# Shaping an antibody interface against an MGS-like domain

How does a binder cover a surface where acidic and basic side chains lie side by side, next to exposed backbone and small nonpolar patches? Every polar group it buries gives up water and needs a replacement partner. Our target, the MGS-like domain of the carbamoyl phosphate synthase large chain from Streptomyces coelicolor, poses this problem.

Target sequence: GPLPTKGRAFISVANRDKRSMIFPARELVAHGFELMATSGTAEVLKRNGINATVVRKQSEGTGPNGEKTIVQLIHDGEVDLIVNTPYGTSGRLDGYDIRTAAVARSVPCLTTVQALAAAVQGIDALNHGDVGVRSLQEHAAFLIAA

Starting antibody Fv: VH: QVQLQESGPGLVKPSETLSLTCTVSGFSVLLHNTHWVRQAPGKGLEWLGVIGQLGGRHYNTPFTSRLTISVDTSKNQFSLKLSSVTAADTAVYYCARSELVILLHWGQGTLVTVSS VL: EIVLTQSPDFQSVTPKEKVTITCRASQSVKRRLHWYQQKPDQSPKLLIKHASQKQSGIPSRFSGSGSGTDFTLTINSLEAEDAATYYCQQDESRLRTFGQGTKLEIK

Backbone model:
Amino acid sequence: GPLPTKGRAFISVANRDKRSMIFPARELVAHGFELMATSGTAEVLKRNGINATVVRKQSEGTGPNGEKTIVQLIHDGEVDLIVNTPYGTSGRLDGYDIRTAAVARSVPCLTTVQALAAAVQGIDALNHGDVGVRSLQEHAAFLIAA
Amino acid sequence: QVQLQESGPGLVKPSETLSLTCTVSGFSVLLHNTHWVRQAPGKGLEWLGVIGQLGGRHYNTPFTSRLTISVDTSKNQFSLKLSSVTAADTAVYYCARSELVILLHWGQGTLVTVSS
Amino acid sequence: EIVLTQSPDFQSVTPKEKVTITCRASQSVKRRLHWYQQKPDQSPKLLIKHASQKQSGIPSRFSGSGSGTDFTLTINSLEAEDAATYYCQQDESRLRTFGQGTKLEIK
Repeated sequence: GPLPTKGRAFISVANRDKRSMIFPARELVAHGFELMATSGTAEVLKRNGINATVVRKQSEGTGPNGEKTIVQLIHDGEVDLIVNTPYGTSGRLDGYDIRTAAVARSVPCLTTVQALAAAVQGIDALNHGDVGVRSLQEHAAFLIAA
Repeated sequence: QVQLQESGPGLVKPSETLSLTCTVSGFSVLLHNTHWVRQAPGKGLEWLGVIGQLGGRHYNTPFTSRLTISVDTSKNQFSLKLSSVTAADTAVYYCARSELVILLHWGQGTLVTVSS
Repeated sequence: EIVLTQSPDFQSVTPKEKVTITCRASQSVKRRLHWYQQKPDQSPKLLIKHASQKQSGIPSRFSGSGSGTDFTLTINSLEAEDAATYYCQQDESRLRTFGQGTKLEIK
């Protein structure tokens, strides 16, 4: 589906990617995204001044108070963008479930930090107004309706 | 525990700038998306805008030329300035914090009257 | 702008009755429709998020349903404390909007 410019982004990356995801994650929150992450990724984000809500892996199942897994959240329509760079057997199994849910719900799923960095550049261009004829028409119509 | 509290003058003259501050506790304004919402007397709720983590701002379209939302990290506060006010801007103003986009935590609200 | 239209605007209700409030969106908001309760001189309180997910501590008599453009809030046995104004709100759009409100009063 089309690249989202706002909403909820889920980030779960392999250890090798945790350092390199920081700058693009910071750019997502600067655009107003609110982040979800698995615990290890969220911990690294927190140490770097970025808040993310910790969510459960599919393999952890529903929590004791009904806390949903990332796969449940995707199926419920609560996720707008996914960044998942799985590694190893366990990471590949969780990643498969995430990608399968993302396809079922047409949620963009970025599988490398390089793809995330490129997506952030696209989001920045869309939010800073690549002004086209249609964009001017949409803006004018909104101002009149207000 | 998350708490938000609006403060500012209750009376503002037409054509002047309405200025409100939201003081928060239990979280850092830099790490969360925070919002302003207003409600004219006897009317419904109107979302004004948001300032997100690290300062990203988005305003409701009718307010883009008059509204500024900003943060003061040293005081853990965020603020609203609305310029060129008229009687139509008389309302109870709420500050709020979202959790995963949902407006979950609200201040108590403060009435601002625009009158000569 | 996504316009949310609630019905009814006002209803006077006897305790124990079932109350149904509807919210119609001008375009699909998927399930990104939330319900708030606002009692006099109080701030709004979230009741239901994502069309049907009750917040912790919300009584079982409240329920929500719908997706797309048509949504319903139901109170299955009204209590006196439920006298309030109810608002639907969407965040499918970056520009959040609220319904005009439904005021419930006790007869």

All structures and outcomes here come from computation, not measurement. Binder residues carry H: (heavy chain) or L: (light chain), target residues have no prefix, and numbering is sequential along each chain. Each mutant is built on the running best, which changes only when a mutant improves on it.

## 1. H:S98R

With the starting design as the baseline, H:S98R sharply lowers predicted affinity. H:Ser98, in CDR-H3, hydrogen-bonds to Glu34. Arginine could in principle pair with that carboxylate, yet no reliable binding arrangement emerges, suggesting that it is too large.

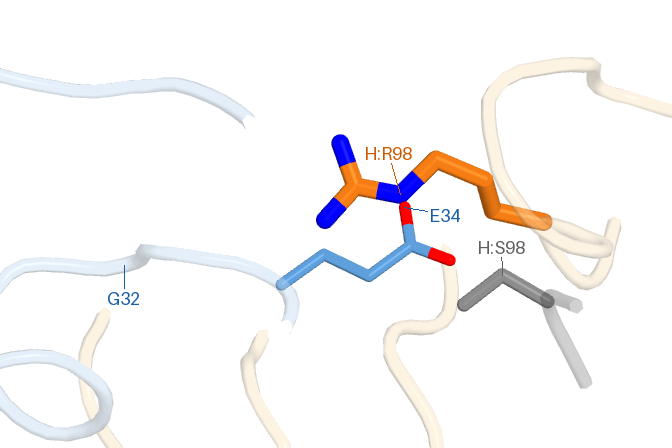
H:S98R beside Gly32 and Glu34, with the old side chain gray, the new one orange and target residues blue. In every panel, a dashed line is a polar contact in that particular model; the text counts only contacts that most of the models share.

## 2. H:Q53Y

The predicted effect of H:Q53Y on binding is strongly negative. In CDR-H2, H:Gln53 rests against Val29 and Asn51 and hydrogen-bonds to the Asn51 backbone. With tyrosine the placement becomes uncertain, perhaps because a rigid ring cannot copy the flexible amide's fit.

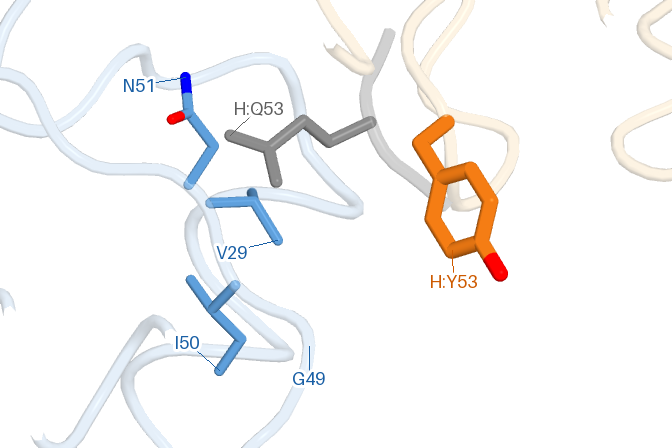
H:Q53Y laid onto the earlier design's pose, near Val29 and Asn51.

## 3. L:H50K

The binder with L:H50K is a much weaker predicted hit than the running best. L:His50 of CDR-L2 lies against Glu78. Lysine offers a complementary charge, but the complex cannot be modelled with confidence, so the ring's shape may matter more.

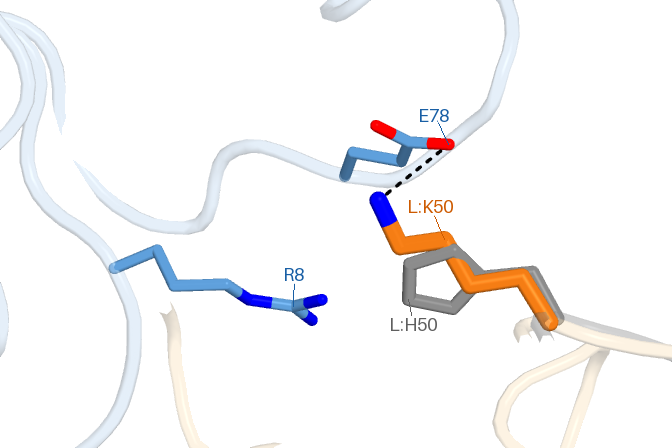
L:H50K with Arg8 and Glu78.

## 4. H:G56K + L:R32Q

With H:G56K + L:R32Q applied, binding is predicted to be enhanced. In CDR-L1, L:Arg32 forms a salt bridge with Asp80 and bonds to the Gly77 backbone, but presses against the likewise positive Arg8. Glutamine trades these contacts for a hydrogen bond to Arg8. In CDR-H2, H:Lys56 leans on Ala30, which glycine only grazes. Either mutation could be responsible, and both are carried forward.

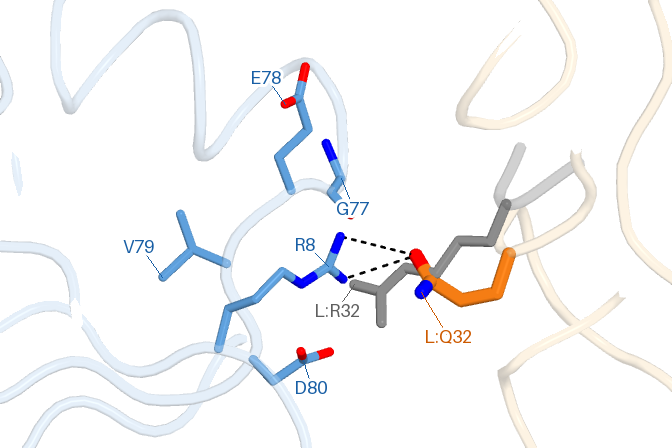
L:R32Q with Arg8, Gly77 and Asp80.

## 5. H:L100F + L:H50N

Relative to the running best, H:L100F + L:H50N is predicted to strongly disfavor complex formation. H:Leu100 of CDR-H3 nestles among Arg8, Glu34, Met36 and Thr53, while L:His50 now bonds to Arg8 as well as touching Glu78. The mutant finds no dependable pose. Phenylalanine may crowd its site, asparagine may fall short of histidine's partners, or both.

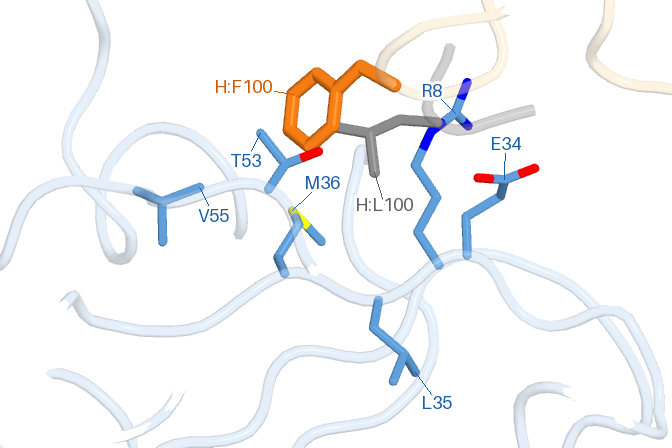
H:L100F among Arg8, Glu34, Met36 and Thr53.

## 6. H:L54F + L:S93W

Against the running best, H:L54F + L:S93W greatly lowers computed affinity. H:Phe54 in CDR-H2 covers the same helical residues as leucine, Arg26, Val29 and Ala30, and L:Trp93 in CDR-L3 only brushes Lys6, as serine does. The contacts do not explain the loss.

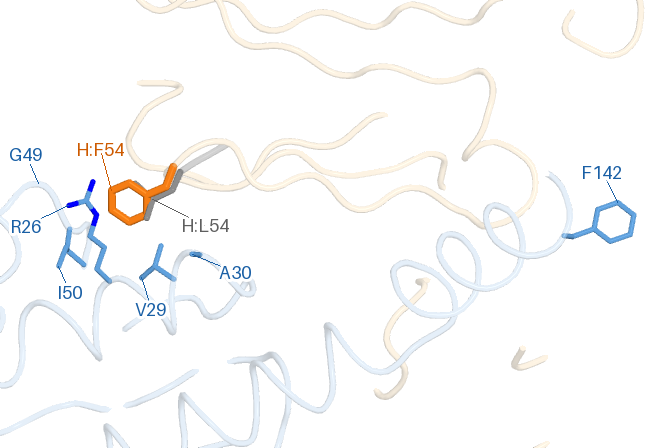
H:L54F with Arg26, Val29 and Ala30.

## 7. L:D91E

The modelled effect of L:D91E on binding is positive. L:Asp91 in CDR-L3 hardly reaches Lys6, whereas glutamate forms salt bridges with Lys6 and Arg8 and a backbone hydrogen bond to Lys6. The extra methylene probably brings the same charge within range. Nearby, H:Leu100 gains a backbone bond to Arg8 and L:Gln32 bonds to Asp80, although L:Gln53 loses its bond to Glu78. The mutation is kept.

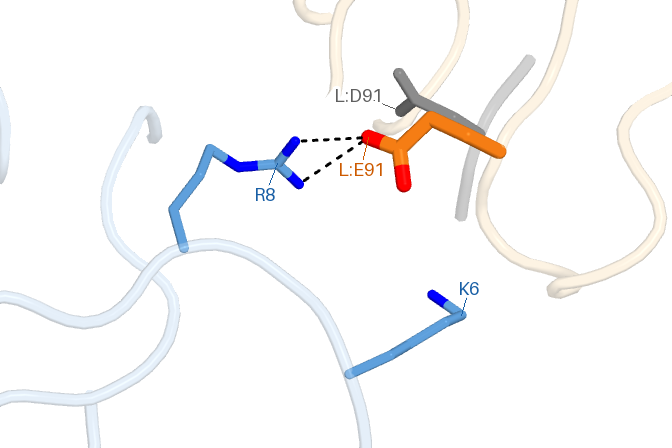
L:D91E with Lys6 and Arg8.

## 8. H:L100D + L:E92D

The binder with H:L100D + L:E92D is expected to be a far weaker hit. In the running best, H:Leu100 covers Met36 and Thr53, and L:Glu92 of CDR-L3 makes a backbone hydrogen bond to Lys6. The mutant cannot be placed reliably. Burying a carboxylate in leucine's place is a plausible cost, though the light-chain change may contribute.

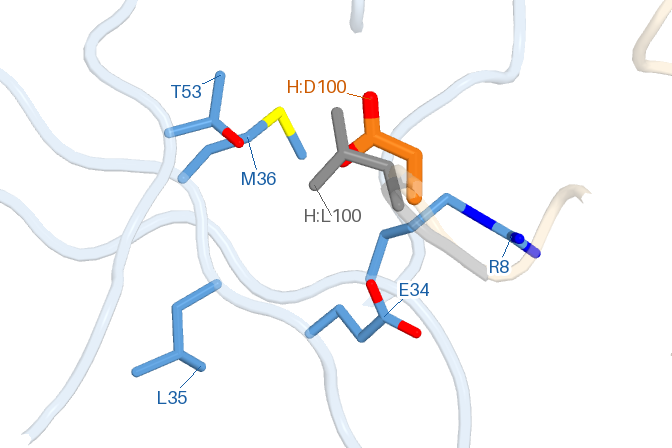
H:L100D laid onto the earlier design's pose, near Glu34, Met36 and Thr53.

## 9. H:S98F + H:L100K

In the model, H:S98F + H:L100K heavily disfavors complex formation. It removes both the hydroxyl that bonds to Glu34 and the leucine seated on the target's strands, and no convincing complex results. Added bulk and buried charge are both possible causes.

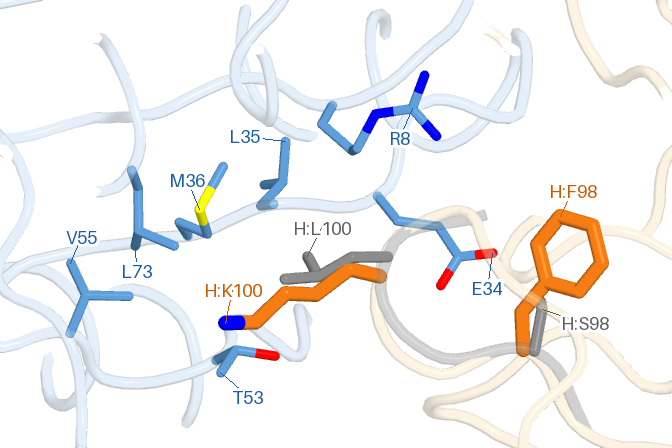
H:S98F + H:L100K laid onto the earlier design's pose, near Arg8, Glu34 and Met36.

## 10. H:S98I

Compared with the running best, H:S98I lowers predicted affinity steeply. Isoleucine cannot replace serine's hydrogen bond to Glu34, and the binding mode is left unresolved. Together with the arginine result, this suggests that the position needs a side chain both small and polar.

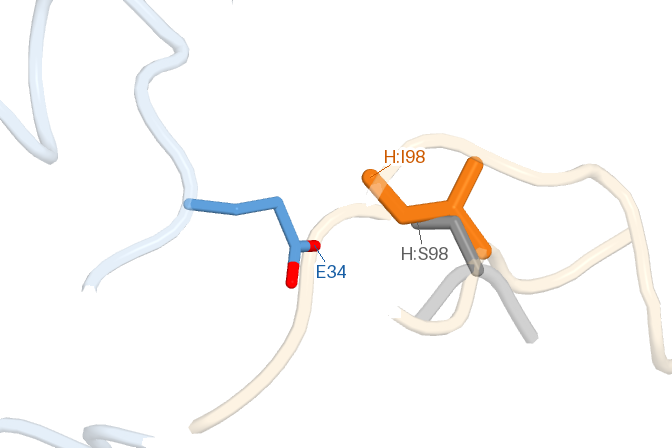
H:S98I beside Glu34.

## 11. H:L54I + L:Q53E

The computed effect of H:L54I + L:Q53E on binding is roughly neutral. H:Ile54 preserves leucine's contacts with Arg26 and Val29. In CDR-L2, L:Glu53 still touches Asp76 and adds a salt bridge with Lys68, but its charge sits near the acidic Asp76 and Glu78. Attraction and repulsion may cancel. Neither mutation is kept.

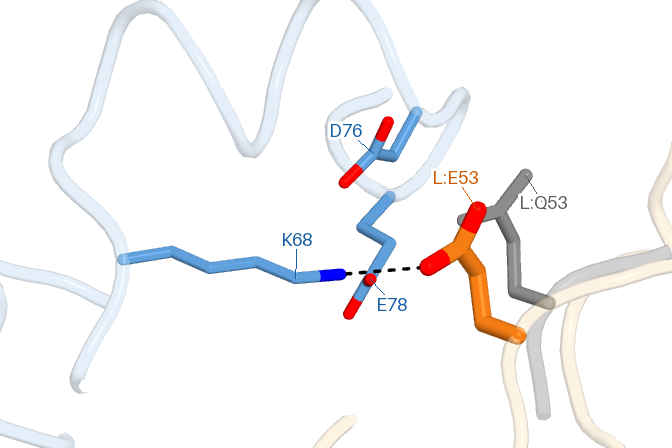
L:Q53E with Lys68, Asp76 and Glu78.

## 12. H:G55F + L:S93R

With H:G55F + L:S93R, the binder is a much weaker hit in the prediction. H:Gly55 of CDR-H2 has no lasting target contact, while phenylalanine reaches Glu138 and Ala141. L:Arg93, like serine, only skims Lys6. Meanwhile H:Asn33 loses its bond to the Gly32 backbone and H:Leu100 its backbone bond to Arg8, so new peripheral contacts may come at the center's expense.

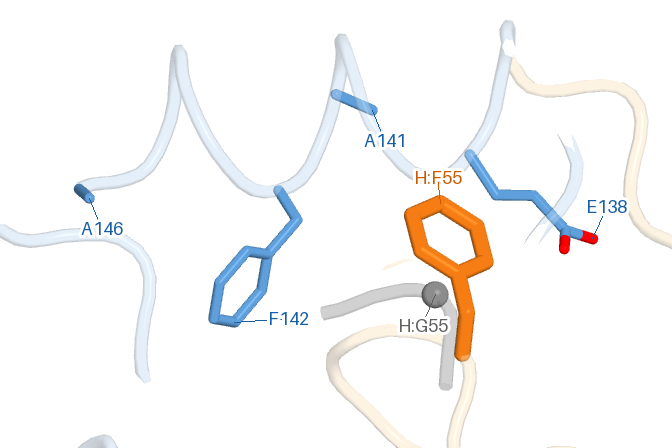
H:G55F with Glu138, Ala141 and Phe142.

## 13. H:K56N + L:R94L

With H:K56N + L:R94L applied, predicted binding is about maintained. H:Asn56 bonds to the backbone of Val29 and Ala30, where lysine by now makes only glancing contact. In CDR-L3, L:Leu94 stays against Lys6 but loses arginine's bonds to the Thr5 and His31 backbone. Gains may offset losses, and the running best stands.

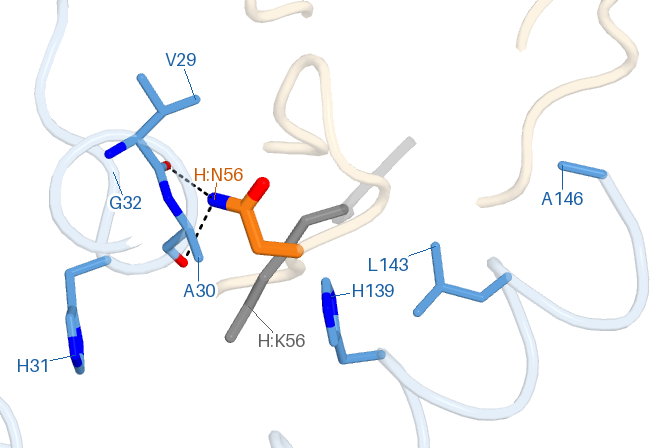
H:K56N with Val29, Ala30 and His31.

## 14. H:G52Y + L:Q32K

Relative to the running best, H:G52Y + L:Q32K is predicted to favor complex formation. In CDR-H2, H:Tyr52 lies over His31 and Gly32, where glycine makes no steady contact. L:Lys32 exchanges glutamine's hydrogen bonds to Arg8 and Asp80 for a salt bridge with Asp80, returning positive charge beside Arg8. L:Glu91 loses its salt bridge with Lys6. The new packing, the new ion pair or both may outweigh these costs, and both mutations are carried forward.

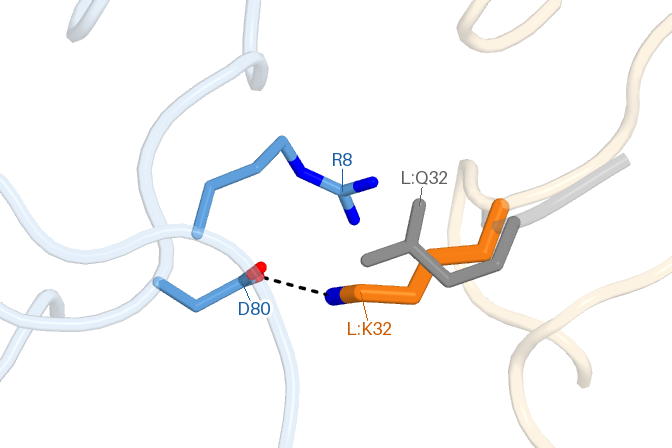
L:Q32K with Arg8 and Asp80.

## 15. H:H32W + H:L100I

From this new baseline, H:H32W + H:L100I greatly lowers modelled affinity. H:Trp32 in CDR-H1 contacts Asn51 more fully than histidine does. H:Ile100 still meets Arg8, Met36 and Thr53, but lacks leucine's backbone bonds to Arg8 and Glu34. Branching closer to the backbone may distort the loop, although tryptophan could also shift the fit.

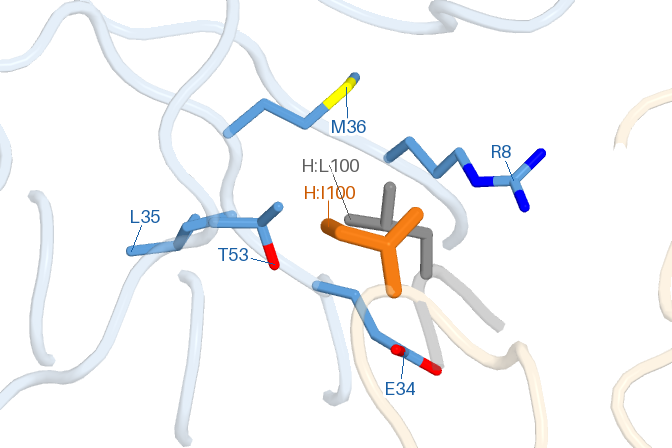
H:L100I among Arg8, Glu34, Met36 and Thr53.

## 16. L:Q53N + L:R94Y

The expected effect of L:Q53N + L:R94Y on binding is about neutral. L:Asn53 bonds to Glu78 and the Asp76 backbone in place of glutamine's bond to Lys68. L:Tyr94 merely grazes Lys6, giving up arginine's links to Thr5, Asn127 and Asp130. Those links seem either dispensable or compensated. Neither mutation is adopted.

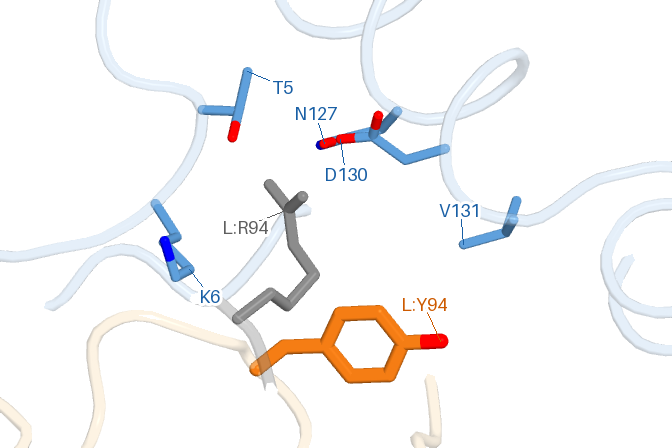
L:R94Y with Thr5, Lys6, Asn127 and Asp130.

## 17. H:Y52R + L:S93F

The binder with H:Y52R + L:S93F is a far weaker computed hit. H:Arg52 keeps tyrosine's contact with Gly32 and bonds to the Val29 backbone, but leaves His31, and H:Asn33 loses its bond to Gly32. L:Phe93 scarcely meets Lys6, like serine. Losing the tyrosine ring may hurt, but so may bulk in place of L:Ser93.

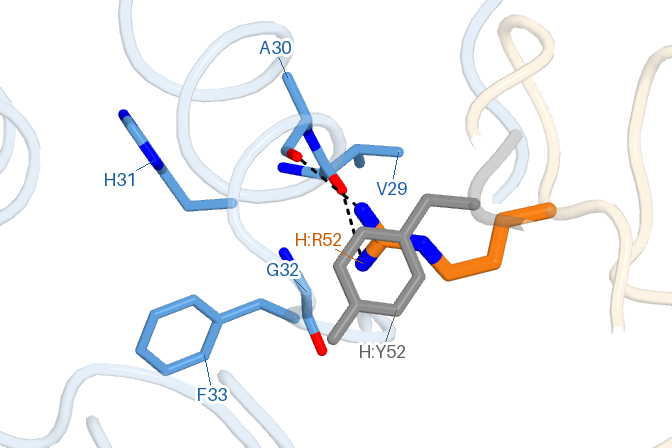
H:Y52R with Val29, His31 and Gly32.

## What the target asks of a binder

The overall best is mutant 14, which differs from the start by H:G52Y + H:G56K + L:R32K + L:D91E. It is predicted to bind far better than the starting design, with a confidently modelled interface.

Final sequence: VH: QVQLQESGPGLVKPSETLSLTCTVSGFSVLLHNTHWVRQAPGKGLEWLGVIYQLGKRHYNTPFTSRLTISVDTSKNQFSLKLSSVTAADTAVYYCARSELVILLHWGQGTLVTVSS VL: EIVLTQSPDFQSVTPKEKVTITCRASQSVKRKLHWYQQKPDQSPKLLIKHASQKQSGIPSRFSGSGSGTDFTLTINSLEAEDAATYYCQQEESRLRTFGQGTKLEIK

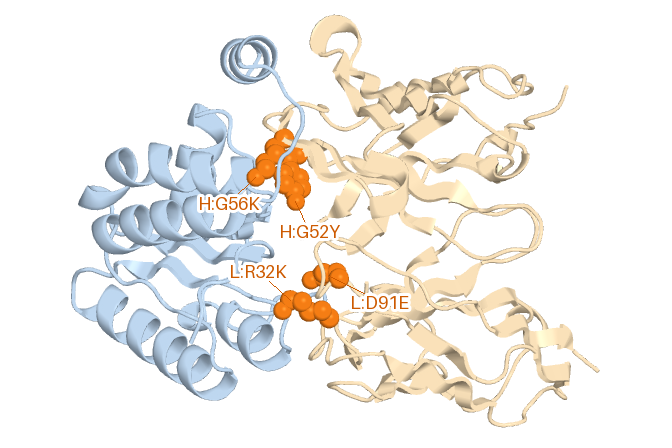
The final complex, with the target pale blue, the binder pale orange and side chains that differ from the start as orange spheres.

The predictions favor a CDR-H3 fitted closely to the target's strands: small, polar H:Ser98 at Glu34, aliphatic H:Leu100 over Met36 and Thr53, and backbone hydrogen bonds from H:Leu100 and H:Val101. Alongside, the amide of H:Asn33 engages Gly32 and Glu34, aliphatic H:Leu54 covers the helix around Val29, and aromatic H:Tyr52 covers His31.

On the light chain, they favor the long acidic side chain of L:Glu91 reaching Arg8, the only gain traced to a single mutation, and the ring of L:His50 against Glu78. Basic L:Lys32 pairs with Asp80, though its benefit is not separated from that of H:Tyr52. L:Gln53 and L:Arg94 appear more tolerant of change.

The predictions argue against enlarging H:Ser98, putting tyrosine at H:Gln53 or swapping L:His50 for lysine. Replacing H:Leu100 or enlarging L:Ser93 also fares badly every time, though always alongside another mutation. Extra contacts at the rim seem worthwhile only when the central hydrogen bonds survive.